# Mutating an antibody Fv against a DUF302 domain-containing protein

The target is a DUF302 domain-containing protein from Quatrionicoccus australiensis.

Target sequence: MRRLLLSLICLLNTALVQADDWVSRQQVTGSFADAKEAVVMAIENRGLVINYTSHIADMLARTGADIGAGRKIFAEAEIIEFCSAGLSRKMMELDPHNIVMCPFALSIYTLPGEAGKVWLSYRRPQGKAAALVDKLLADVVAEAVR

Starting Fv, with each chain numbered sequentially: VH: QVQLQQSRAELARPGASVKMSCKASGYTSTGFIMQWVKQRPGQALEWIGYIFSATGRIKNNQKFKDKATLTADKSSSTAYMQLSSLTSDDSAVYYCARTLDNDTYWGQGTTLTVSS VL: DIVLTQSPAILSVTPGDSVSLSCRASQSVREQLHWYQQRSHESPRLLITYATDLASGIPSRFSGNGSGTDFTLNINSVETEDFGMYFCQQNYGRYYTFGGGTKLEIK

Backbone model:
Amino acid sequence: MRRLLLSLICLLNTALVQADDWVSRQQVTGSFADAKEAVVMAIENRGLVINYTSHIADMLARTGADIGAGRKIFAEAEIIEFCSAGLSRKMMELDPHNIVMCPFALSIYTLPGEAGKVWLSYRRPQGKAAALVDKLLADVVAEAVR
Amino acid sequence: QVQLQQSRAELARPGASVKMSCKASGYTSTGFIMQWVKQRPGQALEWIGYIFSATGRIKNNQKFKDKATLTADKSSSTAYMQLSSLTSDDSAVYYCARTLDNDTYWGQGTTLTVSS
Amino acid sequence: DIVLTQSPAILSVTPGDSVSLSCRASQSVREQLHWYQQRSHESPRLLITYATDLASGIPSRFSGNGSGTDFTLNINSVETEDFGMYFCQQNYGRYYTFGGGTKLEIK
């Protein structure tokens, strides 16, 4: 009995660590416009440049009828892509293959039926240089979600 | 290197208006936040507000809501502040400041003297 | 508005002393607290950003710590060029605010 319980505890701890590492996802109360403004401000307060904004909900809405997909997935959804000149240079000087971590991206979206709720999410980068990017992304989200 | 060049010193009479400028050089990104700060002689820094150049969005300290008007010209990387209905309390040095890549850069200041 | 209270108002020291300057926020600003130096008749200069991060070109004798409401600027072995005013500033709130400043002067 004691050996079986110890093995079960170890398995549970290992599974929990593996399951949580690749995504950060938070929900805020408010409008999409207010959440987007807060994210943009958090990026720009740091002097970072927004390079591109992907309008994913609009793309899915435009193409859904053509492929017979009837379900509306998002009310609003955008992905904000940005860079840090200093951080990007630091990462790529350590290893040029760290280019794979650029650009940094935050997803802002609302779901049908969730009035007044906005999701903020990002993929958590992995590897040695990833900790600086992960911290930046976490700090931007934390500033935005007050 | 980011440098902020502010317009020259101003002398004005009570009741007038002045418009001062702050031009960013070194980088001409698609957008920047420019903040404005007041400092009377021997006193602390006082935040006036900021403008986001890409959209013209402004946030003001409530104290300066009717005193200071912030504008920007994105194409020239220049921000402007107009001070209206001047009084002797408006005599100060006015600074612009911009954050870039976690560093904050300050202009050299524009001195405003309001006297009758 | 988030009020920043700096203490002491005046700090008199001899070159070579090590000092700590305090900034207390009226509510949590997390790590969004920045330190500026202003020498007489000069523009402010950024020393520390986001509570702990040393700005470009600032000597390592400057350091910052704290989070939430209590923040400290440390100057190890004060040099003659370090005398002047020190301000904290927060950009956490809806509107930015500055502290009242600490004057670092020669004893």

All structures and outcomes here are computed rather than measured, and real binding may differ.

## The loops facing target E44 to G47

Trial 1 combines F to H at VH position 52, Q to A at VL position 32 and Y to P at VL position 95. Together they give a predicted affinity that is severely compromised. In the starting design, VH F52 in CDR-H2 lies against target E44, VL Q32 in CDR-L1 hydrogen-bonds to target E143, and VL Y95 in CDR-L3 has no stable contact. The variant cannot be placed reliably on the target. Histidine is more polar than phenylalanine and proline restricts a loop's backbone, but the trial does not separate their effects.

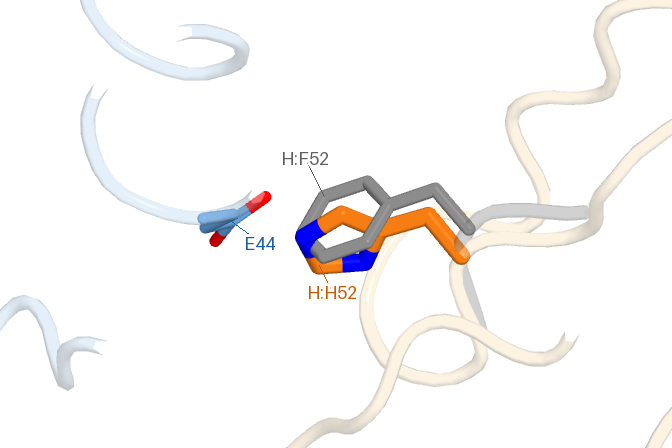
F to H at VH position 52 near target E44, with the variant laid onto the earlier pose, the old side chain gray, the new one orange and target residues blue. These views use one predicted model apiece and draw its polar contacts as dashes; the text counts only contacts that most of the models share.

Trial 2, I to L at VH position 33, F to K at VH position 52 and D to Y at VH position 101: a large predicted regression from the running best. Again no dependable pose emerges. Beforehand, VH I33 in CDR-H1 touches target M41 and E44. VH D101 in CDR-H3 pairs its backbone with target R46 and G47, and also hydrogen-bonds to S84 and the backbone of G86. A bulky tyrosine plausibly disrupts that network, though either companion mutation could contribute.

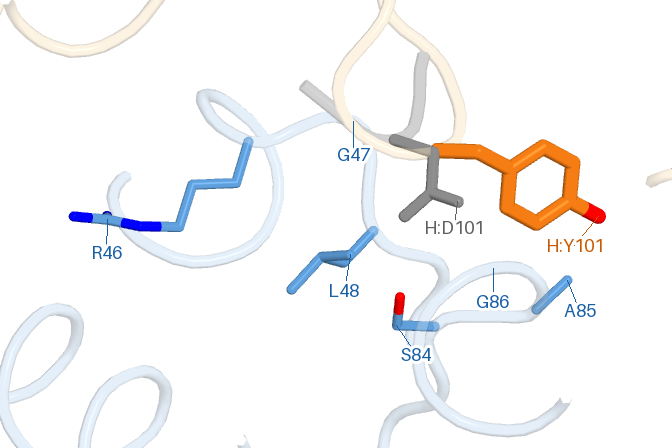
D to Y at VH position 101, with target R46, G47, L48, S84, A85 and G86.

In trial 3, with L to Y at VH position 100, predicted binding goes up. The leucine only grazes target R46 and G47, and the tyrosine adds just a light touch on A85. The pose shifts, however, bringing VH D101 against target L48 and S84, and VH K59 against M41. The benefit may therefore come from how the Fv is seated. This variant becomes the running best.

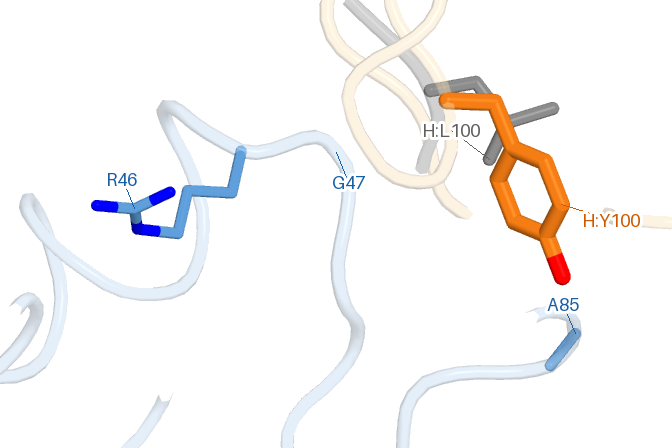
L to Y at VH position 100, with target R46, G47 and A85.

## The target's C-terminal end and the CDR-H2 edge

Trial 4 makes Y to P at VL position 92, and this variant is predicted to bind far worse. The tyrosine, in CDR-L3, rests against target R146 and hydrogen-bonds to it through its own backbone. With proline, no reliable pose is found. Proline lacks both the aromatic ring and the backbone NH, and it may also distort the loop.

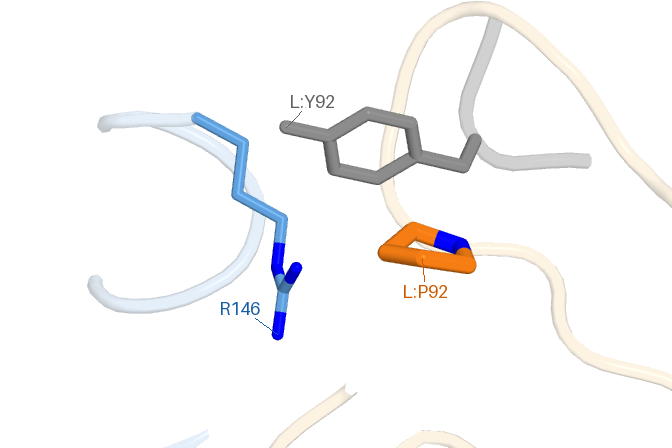
Y to P at VL position 92, with target R146.

Trial 5, G in place of R at VL position 30, counts as a neutral mutation for predicted binding. The arginine's contact with target A142 disappears, while VL Q32 gains a hydrogen bond to target R146. The long, charged side chain seems dispensable, but the running best keeps it for now.

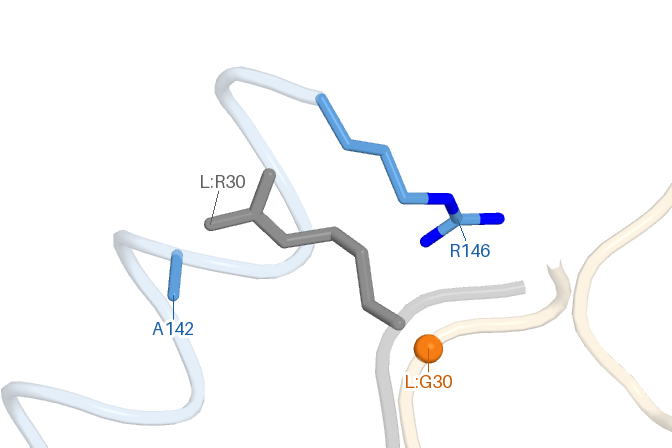
R to G at VL position 30, with target A142 and R146.

Introduced in trial 6, T to Y at VH position 55 leaves predicted affinity about the same. The threonine, in CDR-H2, only brushes target E44, whereas the tyrosine lies against E37 and V40 in a shifted pose. VH F52 moves from target E44 to M41, and VL Y50 gains a hydrogen bond to E143, but VH R57 loses its salt bridge with E44. Gains and losses appear to cancel, and the mutation is not kept.

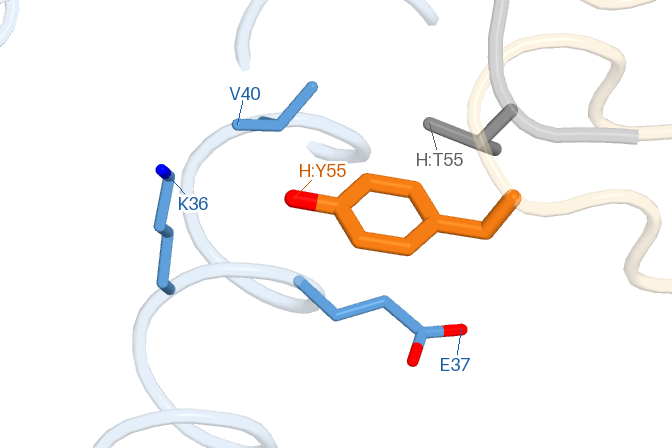
T to Y at VH position 55, with target K36, E37 and V40 and the old binder laid onto the new pose.

Trial 7, Q to A at VL position 32 alone: a large predicted improvement on the running best. The hydrogen bond to target E143 goes, and alanine hardly reaches that residue. Meanwhile VL N91 gains two hydrogen bonds with target N45, and VH A54 meets V49. A few contacts lapse, including the backbone bond from VL Y92 to target R146. The smaller side chain may let CDR-L3 settle against N45, which could outweigh an exposed hydrogen bond.

VL A32 is carried forward. This points toward the other two mutations as the trouble in trial 1, although that background lacks VH Y100.

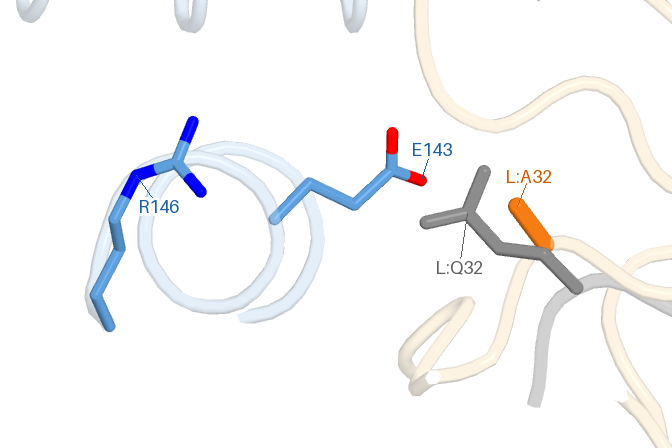
Q to A at VL position 32, with target E143 and R146.

## Target N45 and the surfaces on either side

In trial 8, with N to L at VL position 91, predicted binding drops sharply. The asparagine holds target N45 twice, once through its own backbone and once through a side-chain bond to the target's backbone. The leucine variant has no trustworthy pose. A branched, nonpolar side chain may fit this polar spot badly, though without a pose the cause stays uncertain.

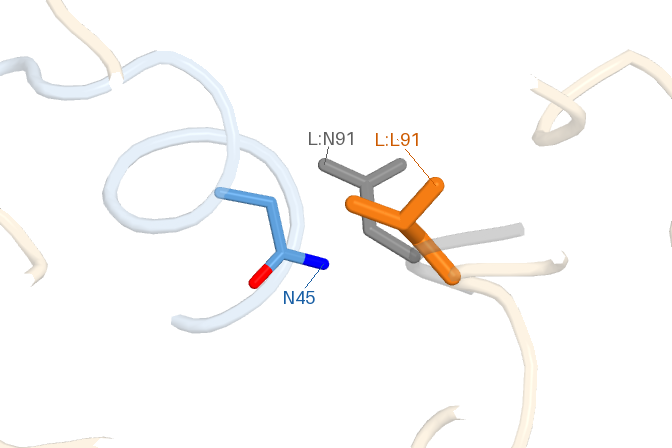
N to L at VL position 91, with target N45.

Trial 9 brings S to T at VH position 53, N to F at VH position 102 and R to V at VL position 30, and the variant is predicted to bind better. Neither residue at VH 53 makes a lasting contact. VH F102 preserves the backbone pairing with target R46 and adds contact with R46, L48 and L136, a largely nonpolar patch that suits an aromatic ring. VL V30 gives up the arginine's hydrogen bonds to the backbone of target A142 and V145, but sits against A142, E143 and R146.

Salt bridges also appear from VH K59 to target E37 and from VL E31 to target K135. No single mutation can take the credit, and all three enter the running best.

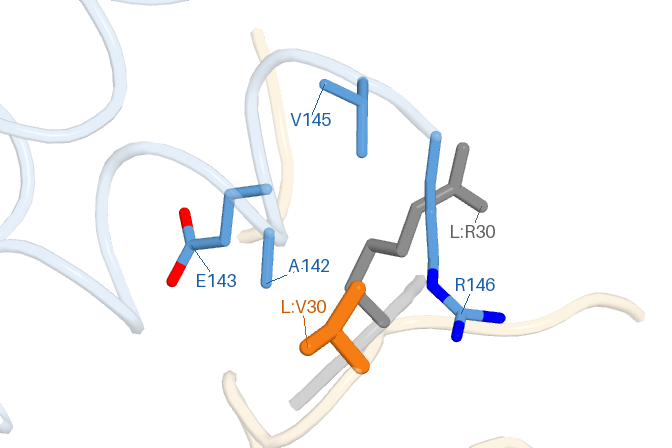
R to V at VL position 30, with target A142, E143, V145 and R146.

Trial 10, with F to L at VH position 52, V to I at VL position 30 and N to Y at VL position 91, amounts to a downgrade in predicted binding. VH L52 keeps target E44 but loses V49, and VL I30 retains only E143 of the valine's three partners. VL Y91 keeps its backbone bond to target N45 and leans against it, but loses the side-chain bond. VL Y92 also loses its bonds to the backbone of target E143 and R146. With losses so spread out, the blame cannot be assigned, and none of the three is kept.

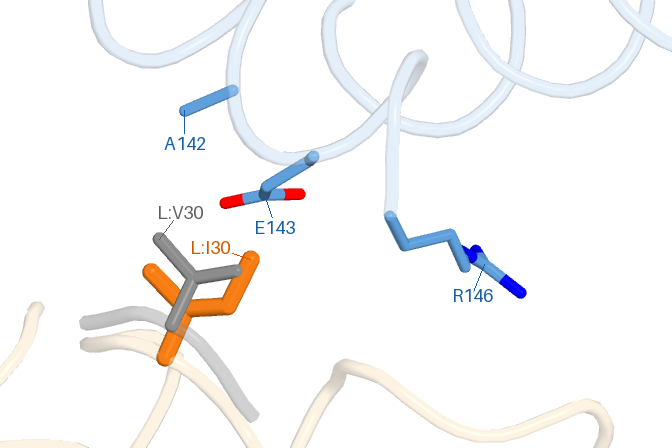
V to I at VL position 30, with target A142, E143 and R146.

Introduced in trial 11, N to K at VL position 91 conserves predicted affinity. Lysine keeps the backbone bond to target N45 and drops the side-chain bond, while VH R57 gains contact with target M41. Losing that bond is thus unlikely to explain the leucine result by itself. A flexible, polar-tipped side chain may simply be easier to accommodate. The running best retains VL N91.

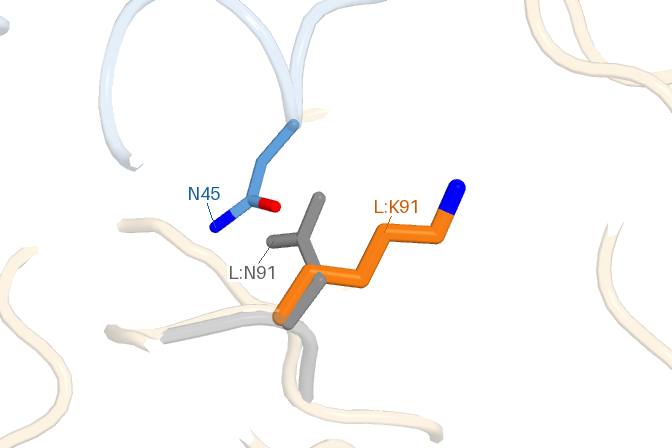
N to K at VL position 91, with target N45.

## CDR-H3 and the surrounding loops

Trial 12, Y to F at VH position 100, F to L at VH position 102 and Y to F at VL position 96: no appreciable predicted change from the running best. VH F100 rests on target A85. VH L102 keeps the backbone pairing and the contacts with target R46 and L48, but no longer reaches L136. VL F96 still touches target N45 but has no hydroxyl to bond with it, and VH Y50 gains a hydrogen bond to N45, perhaps compensating. The set is tolerated but not carried forward.

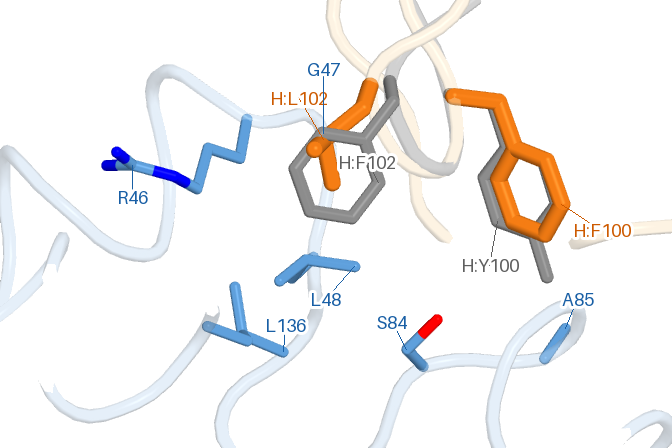
F to L at VH position 102 and Y to F at VH position 100, with target R46, G47, L48, S84, A85 and L136.

In trial 13, with I to L at VH position 33, R to K at VH position 57 and G to S at VL position 93, predicted binding stays put. VH L33 touches target E44 more lightly, while VH K57 preserves the salt bridge to it, suggesting that either positive side chain serves. VL S93 loses the glycine's backbone bond to target N45 and only skims M41. New contacts, including VH F102 with target L87, may offset this. The running best is unchanged, and VH L33 now looks a less likely culprit in trial 2.

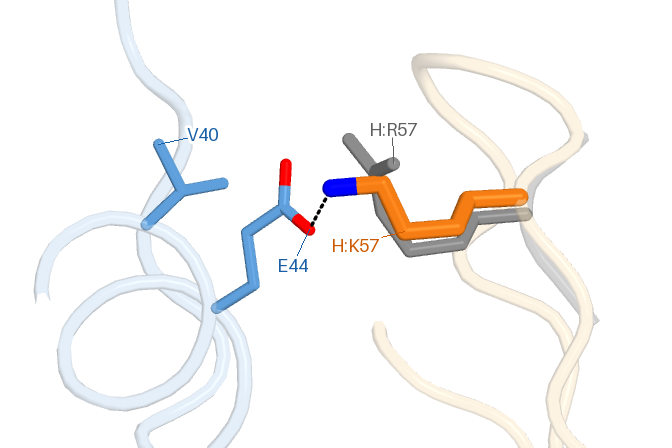
R to K at VH position 57, with target V40 and E44.

Trial 14 makes S to G at VL position 28, and this variant is predicted to bind about the same. The serine, in CDR-L1, is only just within reach of target R146, and glycine makes no steady contact. There seems to be little to lose here, and the serine stays.

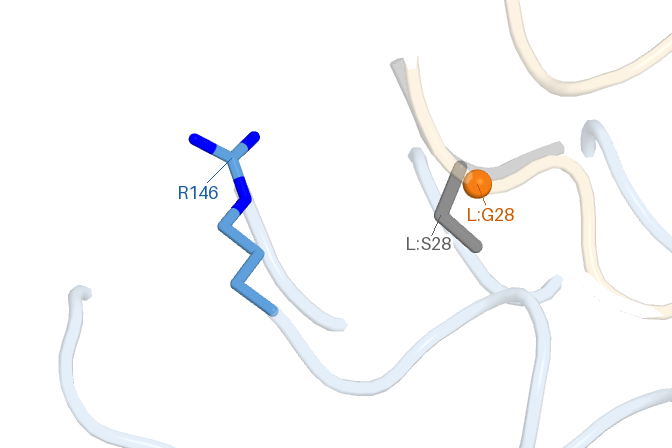
S to G at VL position 28, with target R146.

## The whole interface

The overall best is the trial 9 design, with VH T53, Y100 and F102 and VL V30 and A32. It is predicted to bind far better than the starting Fv, and its interface is modelled with confidence.

Final sequence: VH: QVQLQQSRAELARPGASVKMSCKASGYTSTGFIMQWVKQRPGQALEWIGYIFTATGRIKNNQKFKDKATLTADKSSSTAYMQLSSLTSDDSAVYYCARTYDFDTYWGQGTTLTVSS VL: DIVLTQSPAILSVTPGDSVSLSCRASQSVVEALHWYQQRSHESPRLLITYATDLASGIPSRFSGNGSGTDFTLNINSVETEDFGMYFCQQNYGRYYTFGGGTKLEIK

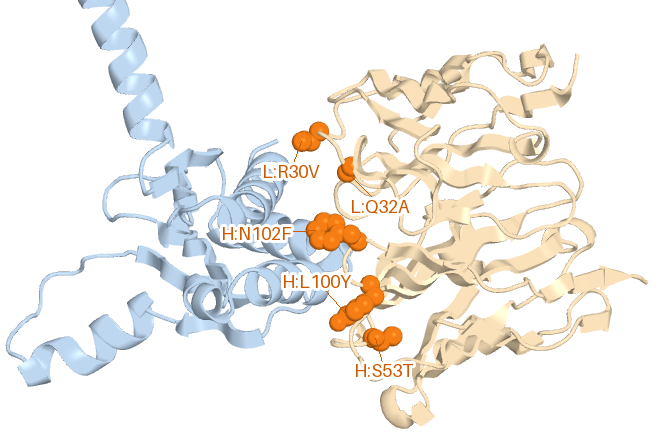
The whole final complex, with the target pale blue, the binder pale orange and side chains that differ from the start as orange spheres.

The predictions favor a binder centered on target N45 to L48. CDR-H3 pairs its backbone with R46 and G47, with aspartate at VH 101 bonding to S84 and G86. An aromatic ring at VH 100 and a hydrophobic side chain at VH 102 suit this patch. CDR-L3 holds N45 through VL N91, G93 and Y96, with asparagine or lysine preferred at VL 91.

On one flank, the favored design has small residues at VL 30 and 32 near target A142 and E143, and tyrosine at VL 92 against R146. On the other, VH F52 covers target E44 and V49, while positive side chains at VH 57, VH 59 and VL 94 meet E44 and E37.

The predictions argue against proline at VL 92, leucine at VL 91 and keeping glutamine at VL 32 for its hydrogen bond. Replacing VH F52 or D101, or placing proline at VL 95, also looks risky, although those mutations appear only in combinations.